Researcher: How does a binder cover a patch of leucine, valine and tyrosine while also satisfying the charged side chains around it? That is the problem on this gp6-like phage head-tail connector protein from Lactobacillaceae.

The target sequence is: MAETQTDLQRLKNSLRVPDSITEDDAQLQNYLDAAKEYLSNTIDDQDRLSTERAKLVMFSIAELLYQNRGNQKVMKDFPYTLRVLINSLKY

The starting design, an 87-residue minibinder, is: SGATPADLAEQRRRKRHLQDLINAHGINRAELRQLQRMRKAVGDPDSEEAKYLSNRIKFSEELDRLFKETIREAIEVLREMARAMAA

Backbone model:
């Protein structure tokens, strides 16, 4: 029980959103799902998507979406530094 | 024996990737330092600006760790390729 932490819980910890504050949970889950979909469509090797590195990249994308309140253009024009990390999942 | 043209092309591709990682890591570190300076200048830790900057710093620190790990991995791959191509 104590060892199971959802991706949403991990994202909230990264954002410093207390577990007890759930007002944005649906929106945060949508950003996480969008990040997962983006990586699934971008990275050919699906085995790489289950690694901790891929999860941290996914959280980084979701956090960027959260900071930009879901502005879709963010996913078409990622900062160079994040683009380099996303591309690292292709190697 | 020598490396094949395909082996050399893959090695060049991975060297370019490593250079991109190093460049991006440097940019991220400079951004992190700027964010830390900005955060230090904010007097009220409960202000919305302080909270925003703290979140930006946390995000940038996570990227810093990812860059370090990924660079280390890329270097090791290139070392393994060099050993295999020399054999």
């Amino acid at each position: 029980m104590a060892e199971t932490q959802t991706d949403l819980q991990r994202l909230k910890n990264s954002l410093r959103v207390p577990d007890s504050i759930t007002e944005d949970d649906a929106q945060l889950q949508n950003y996480l799902d969008a990040a997962k979909e983006y990586l699934s469509n971008t990275i050919d090797d699906q085995d790489r998507l289950s690694t901790e590195r891929a999860k941290l990249v996914m959280f980084s994308i979701a956090e960027l979406l959260y900071q930009n309140r879901g502005n879709q253009k963010v996913m078409k024009d990622f900062p160079y530094t994040l683009r380099v990390l996303i591309n690292s999942l292709k190697y | 024996s020598g490396a094949t043209p395909a082996d050399l092309a893959e090695q060049r591709r991975r060297k370019r990737h490593l250079q991109d990682l190093i460049n991006a890591h440097g940019i991220n570190r400079a951004e992190l330092r700027q964010l830390q300076r900005m955060r230090k200048a904010v007097g009220d830790p409960d202000s919305e600006e302080a909270k925003y900057l703290s979140n930006r710093i946390k995000f940038s620190e996570e990227l810093d760790r990812l860059f370090k790990e990924t660079i280390r991995e890329a270097i090791e791959v290139l070392r393994e390729m060099a050993r295999a191509m020399a054999a």

Modeller: The binder meets the site with two helices. Every structure and outcome here is computed, and none is measured. Each round is compared with the baseline, the best design up to that point.

Researcher: How do R14L and F67H alter the way the binder recognises the target?

Modeller: Predicted recognition worsens. On the binder's first helix, Arg14 rests against the target's Tyr91, and leucine loses that contact. On the second, Phe67 covers the target's Thr81 and Leu85, while histidine reaches only Leu85. Three salt bridges appear elsewhere but apparently do not compensate. Neither change is kept.

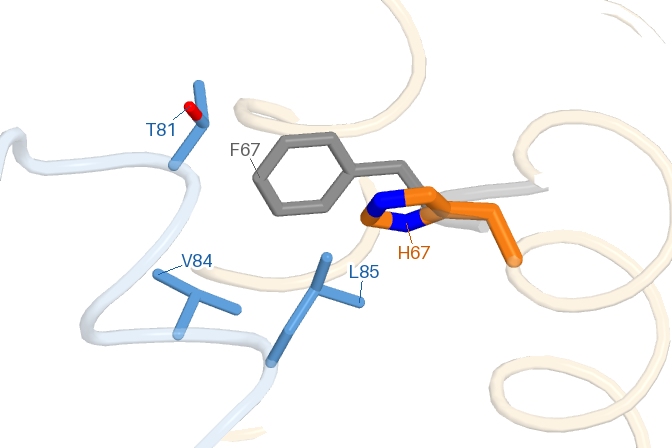
F67H is shown with the old side chain in gray, the new one in orange and the target's Thr81, Val84 and Leu85 in blue. The close-ups each come from a single predicted structure, whose polar contacts are dashed; the text follows the consensus of the predictions, so the two can differ.

Researcher: How would you characterise the impact of R56F and F59P on the bound state?

Modeller: It is predicted to be essentially unaltered, so the baseline stays. Phenylalanine at 56 settles against the target's Gln67, which arginine only grazes. Proline at 59 keeps the contact with the target's Glu63 but gives up Ser60. A small gain may offset a small loss.

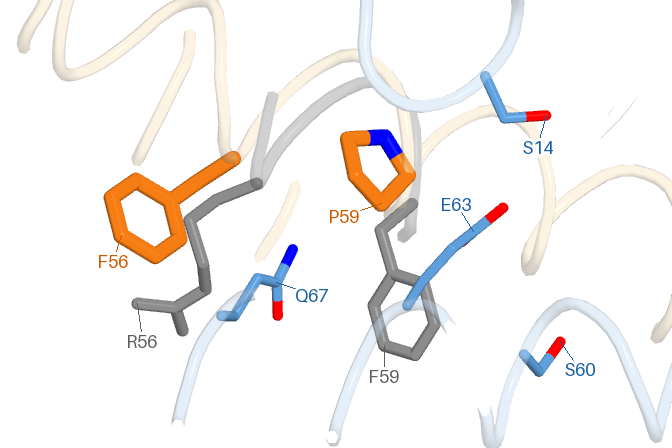
R56F and F59P are shown with the target's Ser14, Ser60, Glu63 and Gln67.

Researcher: Is the variant with R13Y and F67L a stronger binder than the baseline, or a weaker one?

Modeller: A far weaker one in the prediction, with no reliable bound arrangement. The changes remove Arg13, which hydrogen-bonds to the target's Tyr91, and the ring lying over its Thr81 and Leu85. Either loss could matter.

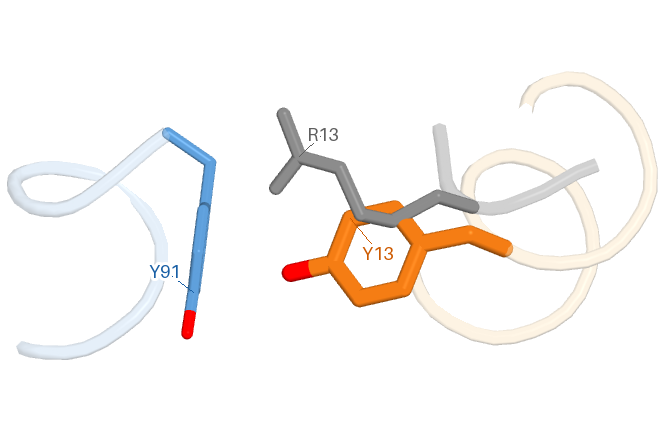
R13Y is shown beside the target's Tyr91.

Researcher: What do L21A and N55A do to recognition?

Modeller: Predicted recognition improves, and this becomes the baseline. Alanine at 21 retains little of leucine's contact with the target's Val84. Asn55 only brushes the target's Leu15 and Gln67, whereas alanine sits against its Asn13. The binder's Glu49 also gains a salt bridge to the target's Arg16, and its Glu62 and Phe67 reach the target's Leu56 and Val84, respectively. Alanine favors helices and may let this one seat better, but neither change can be credited alone.

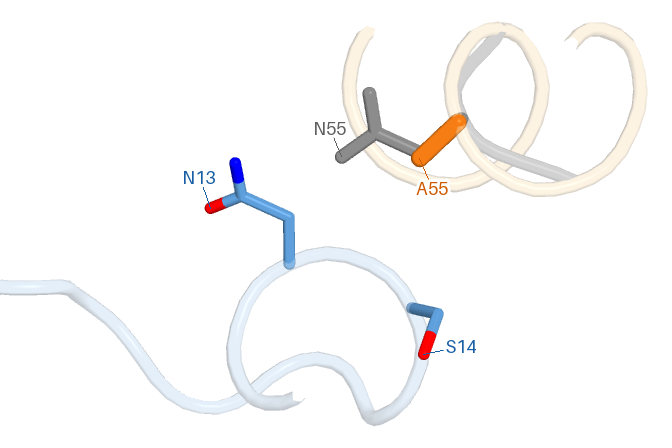
N55A is shown near the target's Asn13 and Ser14, with the old binder laid onto the new pose.

Researcher: How does the bound state respond to R14P and T70S?

Modeller: It is destabilised in the model. Proline at 14 hardly reaches the target's Tyr91, where arginine makes steady contact, and it may distort the helix. Serine at 70 loses threonine's hydrogen bond to the target's Arg53 and only skims that residue and Ser88.

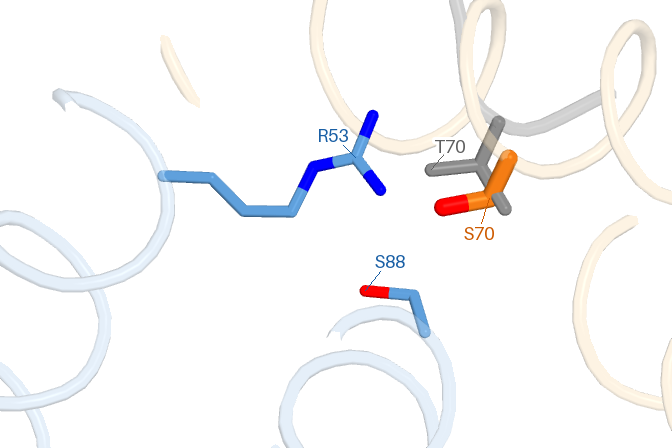
T70S is shown with the target's Arg53 and Ser88.

Researcher: Do D20W and Y52T make a stronger binder or a weaker one?

Modeller: A much weaker one is predicted, and its placement is uncertain. In the baseline, Asp20 hydrogen-bonds to the target's Tyr80, including a backbone bond, and Tyr52 lies against the target's Ser14 and Arg16. Tryptophan cannot accept hydrogen bonds as a carboxylate does, and threonine has less reach than tyrosine, so both helices may lose support.

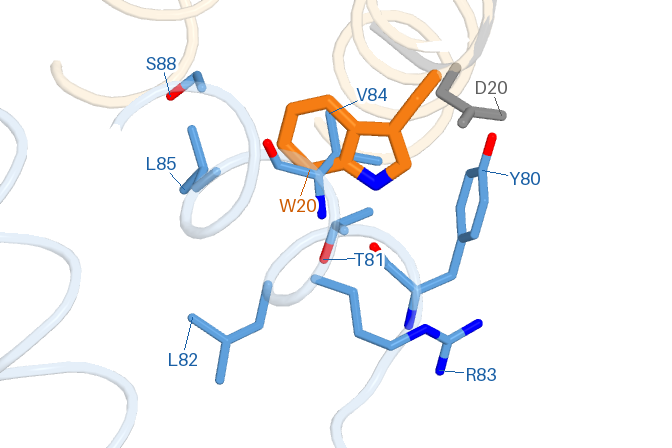
D20W is overlaid on the baseline pose near the target's Tyr80, Thr81 and Val84.

Researcher: How is recognition affected by A24R and L63W?

Modeller: It worsens sharply in the prediction, leaving no dependable pose. The binder's Ala24 fits against the target's Thr81 and Val84, where a long, charged arginine probably lacks room. Leu63 only grazes the target's Leu85, but tryptophan could crowd that spot too.

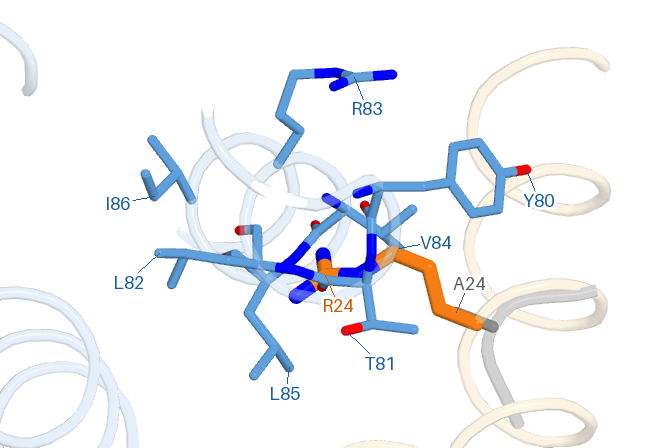
A24R is overlaid on the baseline pose near the target's Tyr80, Thr81 and Val84.

Researcher: What is the impact of F67I and T70Y on the bound state?

Modeller: The modelled complex is greatly destabilised. Isoleucine loses all of Phe67's contacts with the target's Thr81, Val84 and Leu85. Tyrosine at 70 trades the hydrogen bond to the target's Arg53 for contact with Val84 and Ser88. Despite some gains elsewhere, the binder's Arg14 leaves the target's Tyr91, and its His17 leaves Asn87 and Ser88. The bulky tyrosine may be displacing the first helix.

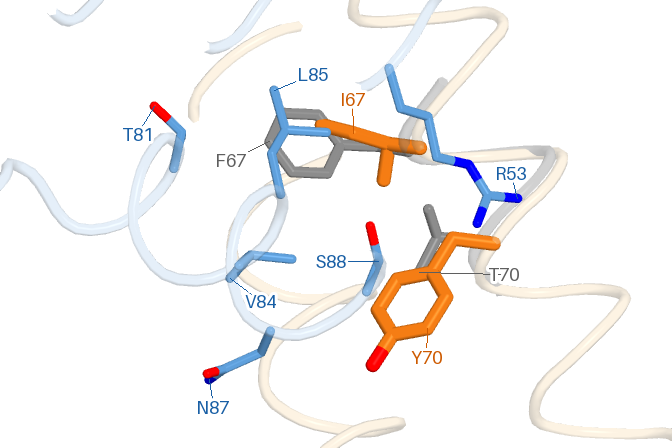
F67I and T70Y are shown with the target's Arg53, Val84, Leu85 and Ser88.

Researcher: Which better describes the variant with H17F and A21L, stronger or weaker?

Modeller: Weaker, by prediction. Leucine restores fuller contact with the target's Val84, but phenylalanine at 17 keeps only Ser88 and Tyr91 of histidine's target partners, dropping Asn87. The binder's Phe67 also leaves Val84, and its Thr70 loses the hydrogen bond to Arg53. A polar ring may suit the target's asparagine and serine better.

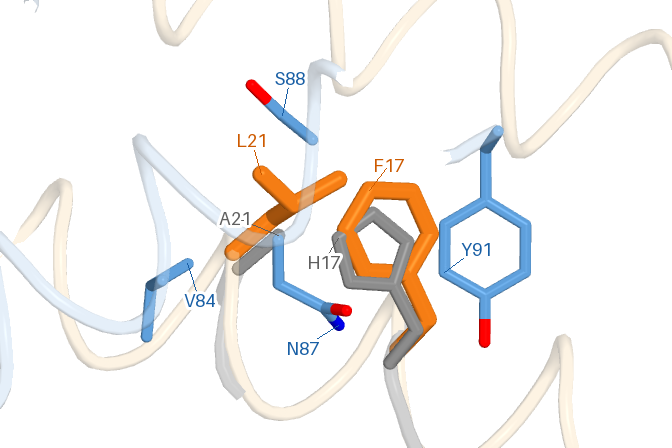
H17F and A21L are shown with the target's Val84, Asn87, Ser88 and Tyr91.

Researcher: How do D20Y and L63E alter recognition?

Modeller: Predicted recognition is far worse, and no trustworthy complex emerges. Tyrosine replaces the carboxylate that bonds to the target's Tyr80. Glutamate at 63 puts a charge near the target's hydrophobic Leu85, where shedding water could be costly.

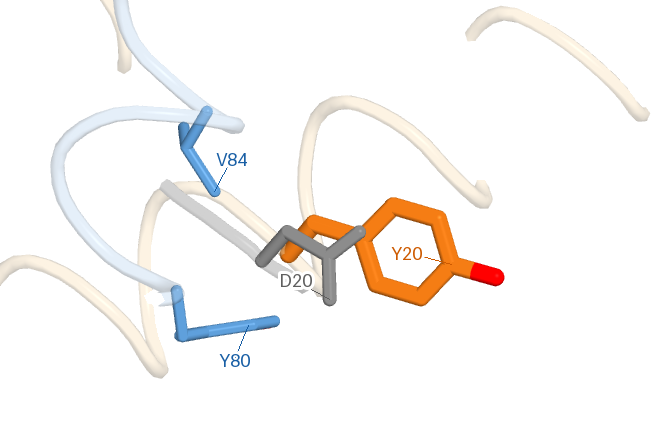
D20Y is shown with the target's Tyr80 and Val84.

Researcher: What happens to the bound state with D20F and A24W?

Modeller: It is strongly destabilised in the model, with no clear docking position. Phenylalanine cannot reproduce aspartate's hydrogen bonding to the target's Tyr80, and tryptophan is much larger than the alanine facing its Thr81 and Val84. Two rings one turn apart may hold the helix off the surface.

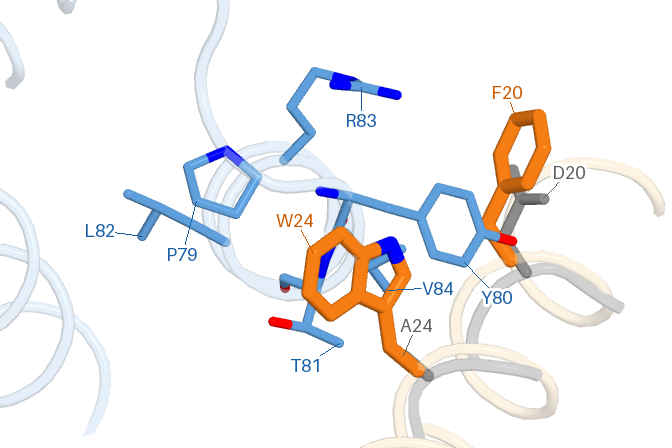
D20F and A24W are overlaid on the baseline pose near the target's Tyr80, Thr81 and Val84.

Researcher: Is binding stronger or weaker with R14L and E62M?

Modeller: It is predicted to be weaker. This time leucine at 14 keeps contact with the target's Tyr91. Methionine at 62 still meets the target's Leu56 and removes a like charge near Glu52, but sacrifices glutamate's salt bridge to Arg10. The binder's Glu49, Tyr52 and Ala55 also lose contacts with the target's Arg16, Ser14 and Asn13, respectively. That loosening may outweigh a new hydrogen bond from His17 to the target's Asn87.

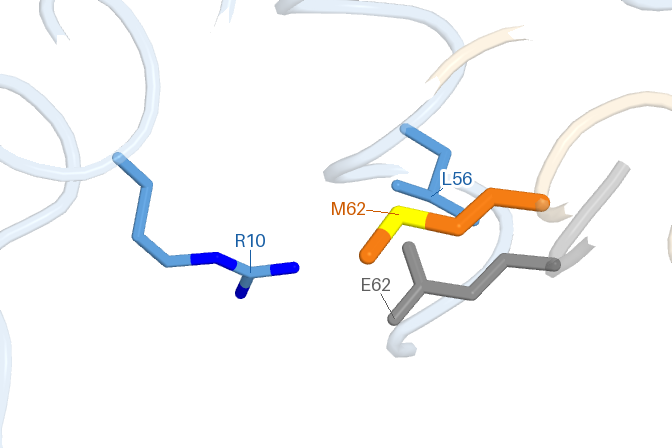
E62M is shown with the target's Arg10 and Leu56.

Researcher: What do D20A and L66K mean for recognition?

Modeller: Computed recognition falls steeply, and the binder cannot be placed with confidence. Alanine removes the carboxylate facing the target's Tyr80 without adding bulk. Lysine replaces a leucine lying against the target's Arg53 and Leu56, so it may be repelled by the first and poorly matched to the second.

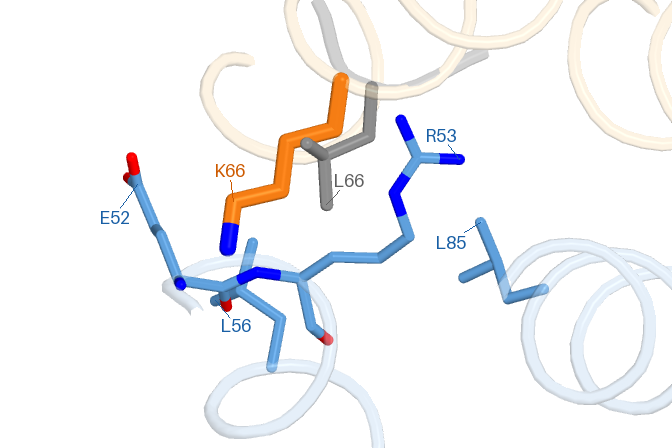
L66K is overlaid on the baseline pose near the target's Glu52, Arg53, Leu56 and Leu85.

Researcher: How does the bound state fare with A24L and L66E?

Modeller: It is predicted to be far less stable, with no settled pose. Leucine at 24 may be too large beside the target's Thr81 and Val84. Glutamate at 66 could in principle pair with the target's Arg53, but it gives up leucine's hydrophobic surface against Leu56.

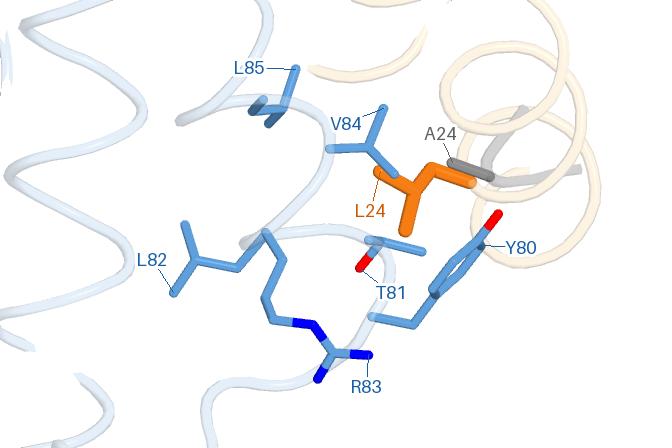
A24L is overlaid on the baseline pose near the target's Thr81, Arg83 and Val84.

Researcher: And A24L with Y52A, stronger or weaker?

Modeller: Far weaker in the prediction, again without a credible pose. Alanine at 52 removes the ring that meets the target's Ser14 and Arg16. A24L fares badly with two different partners, which suggests crowding against the target's Thr81 and Val84, though both partners could also do harm.

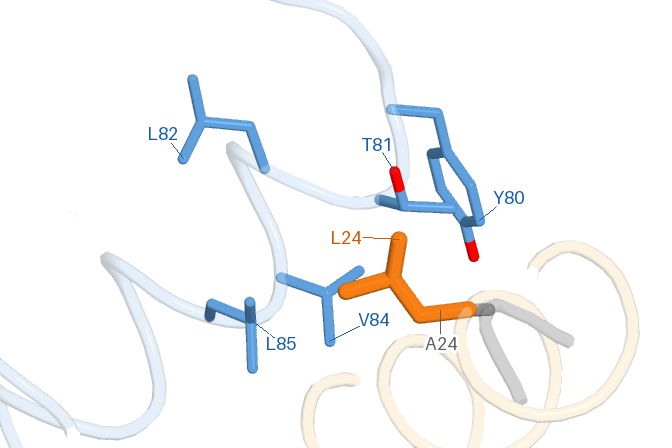
A24L is overlaid on the baseline pose near the target's Thr81, Val84 and Leu85.

Researcher: How do H17Y and M81R affect recognition?

Modeller: Modelled recognition worsens. Tyrosine at 17 keeps the target's Asn87 and Tyr91 but loses Ser88. The binder's Arg14 leaves Tyr91 and its Thr70 stops bonding to Arg53, although its Phe59 and Leu66 gain hydrophobic contacts. Binder position 81 makes no lasting contact as methionine or arginine, so any effect there is unexplained.

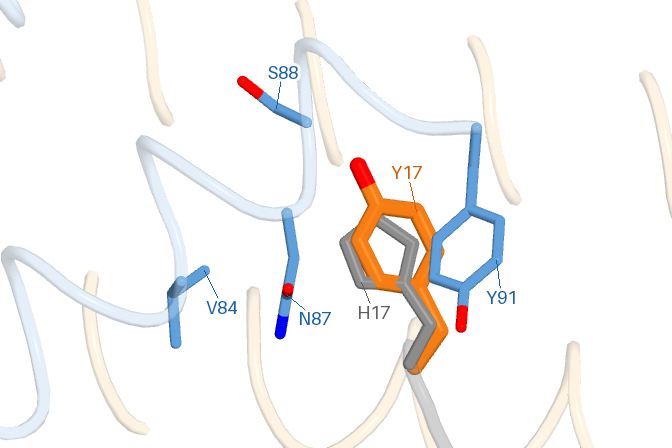
H17Y is shown with the target's Val84, Asn87, Ser88 and Tyr91.

Researcher: How would you characterise the bound state with A21L and F67D?

Modeller: It is predicted to be stabilised, and this becomes the baseline. Leucine at 21 rests on the target's Val84, which alanine scarcely reaches. Aspartate at 67 has no steady partner, giving up the target's Thr81, Val84 and Leu85. The binder's Asn28 now meets Thr81 and its Leu66 meets Glu52, while its Asp20 loses the backbone bond to Tyr80, and its Phe59 and Glu62 leave Ser60 and Leu56. Leucine may fit better without the large ring nearby, but the contacts do not fully explain the gain.

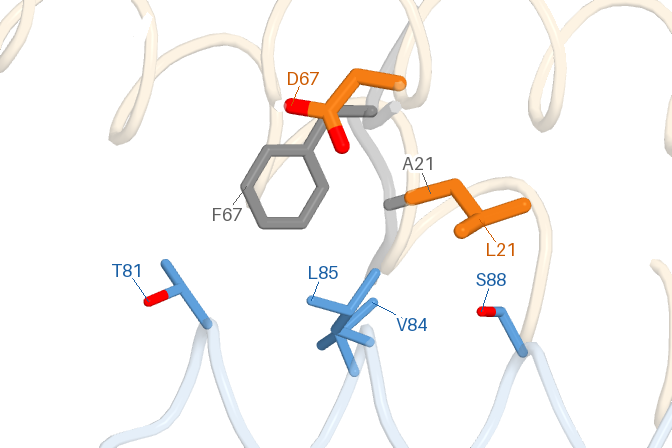
A21L and F67D are shown with the target's Thr81, Val84, Leu85 and Ser88.

Researcher: Do L21A and V77T give a stronger binder than that baseline, or a weaker one?

Modeller: A far weaker one is expected, with no well-defined pose, so neither is kept. Alanine shortens the side chain covering the target's Val84, while the binder's Val77 has no steady target contact to lose. Ala21 is tolerated alongside Phe67, so leucine may matter more once that ring is gone. Threonine could also weaken the binder's own helix.

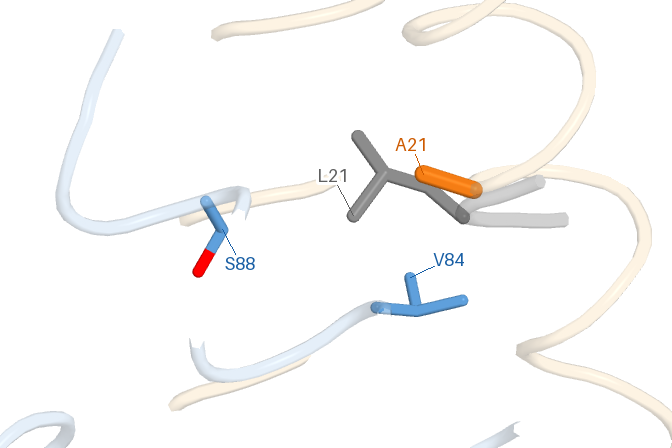
L21A is overlaid on the baseline pose near the target's Val84 and Ser88.

Researcher: Which design comes out best overall?

Modeller: The one from the round with A21L and F67D. With Leu21 restored, it differs from the start only by N55A and F67D. It is predicted to bind far better than the start, and its interface is modelled with confidence.

Its sequence is: SGATPADLAEQRRRKRHLQDLINAHGINRAELRQLQRMRKAVGDPDSEEAKYLSARIKFSEELDRLDKETIREAIEVLREMARAMAA

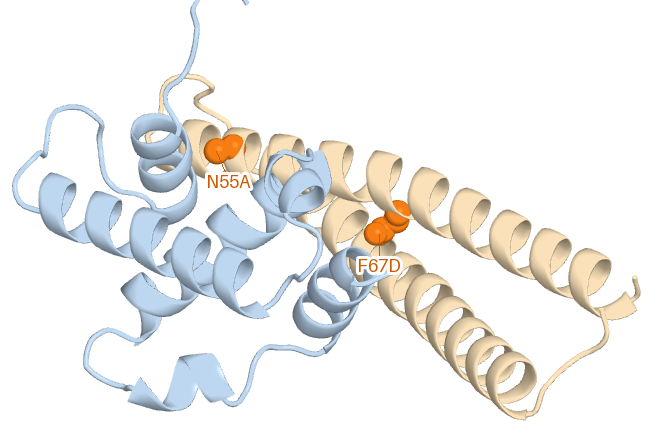
The whole final complex is shown with the target in pale blue, the binder in pale orange and the side chains changed by N55A and F67D as orange spheres.

Researcher: What does this target want from a binder?

Modeller: On the binder's first helix, the predictions favor arginines at 13 and 14 against the target's Tyr91, and histidine at 17 beside its Asn87 and Ser88. They favor a small hydrogen-bond acceptor, Asp20, facing the target's Tyr80, with Asn23 and Ile27 in support. Leu21 covers the target's Val84, and position 24 does best as a small alanine.

On the second helix, they favor leucines at 63 and 66 and Phe59 around the target's Leu56, though proline at 59 is tolerated together with R56F. Tyr52 and a compact Ala55 meet the target near its Asn13 and Ser14. Complementary charges surround these contacts: the binder's Glu49, Lys51, Arg56, Glu62 and Glu73 pair with the target's Arg16, Asp19, Glu63, Arg10 and Arg53, respectively, and the binder's Thr70 also hydrogen-bonds to that last arginine. Position 67 can do without a ring, as aspartate alongside Leu21 and Ala55.

The predictions argue most consistently against replacing Asp20 or enlarging Ala24. Charges at 63 or 66 and a bulky ring at 70 also look unfavorable, though less certainly, since each comes paired with another change that could account for the loss.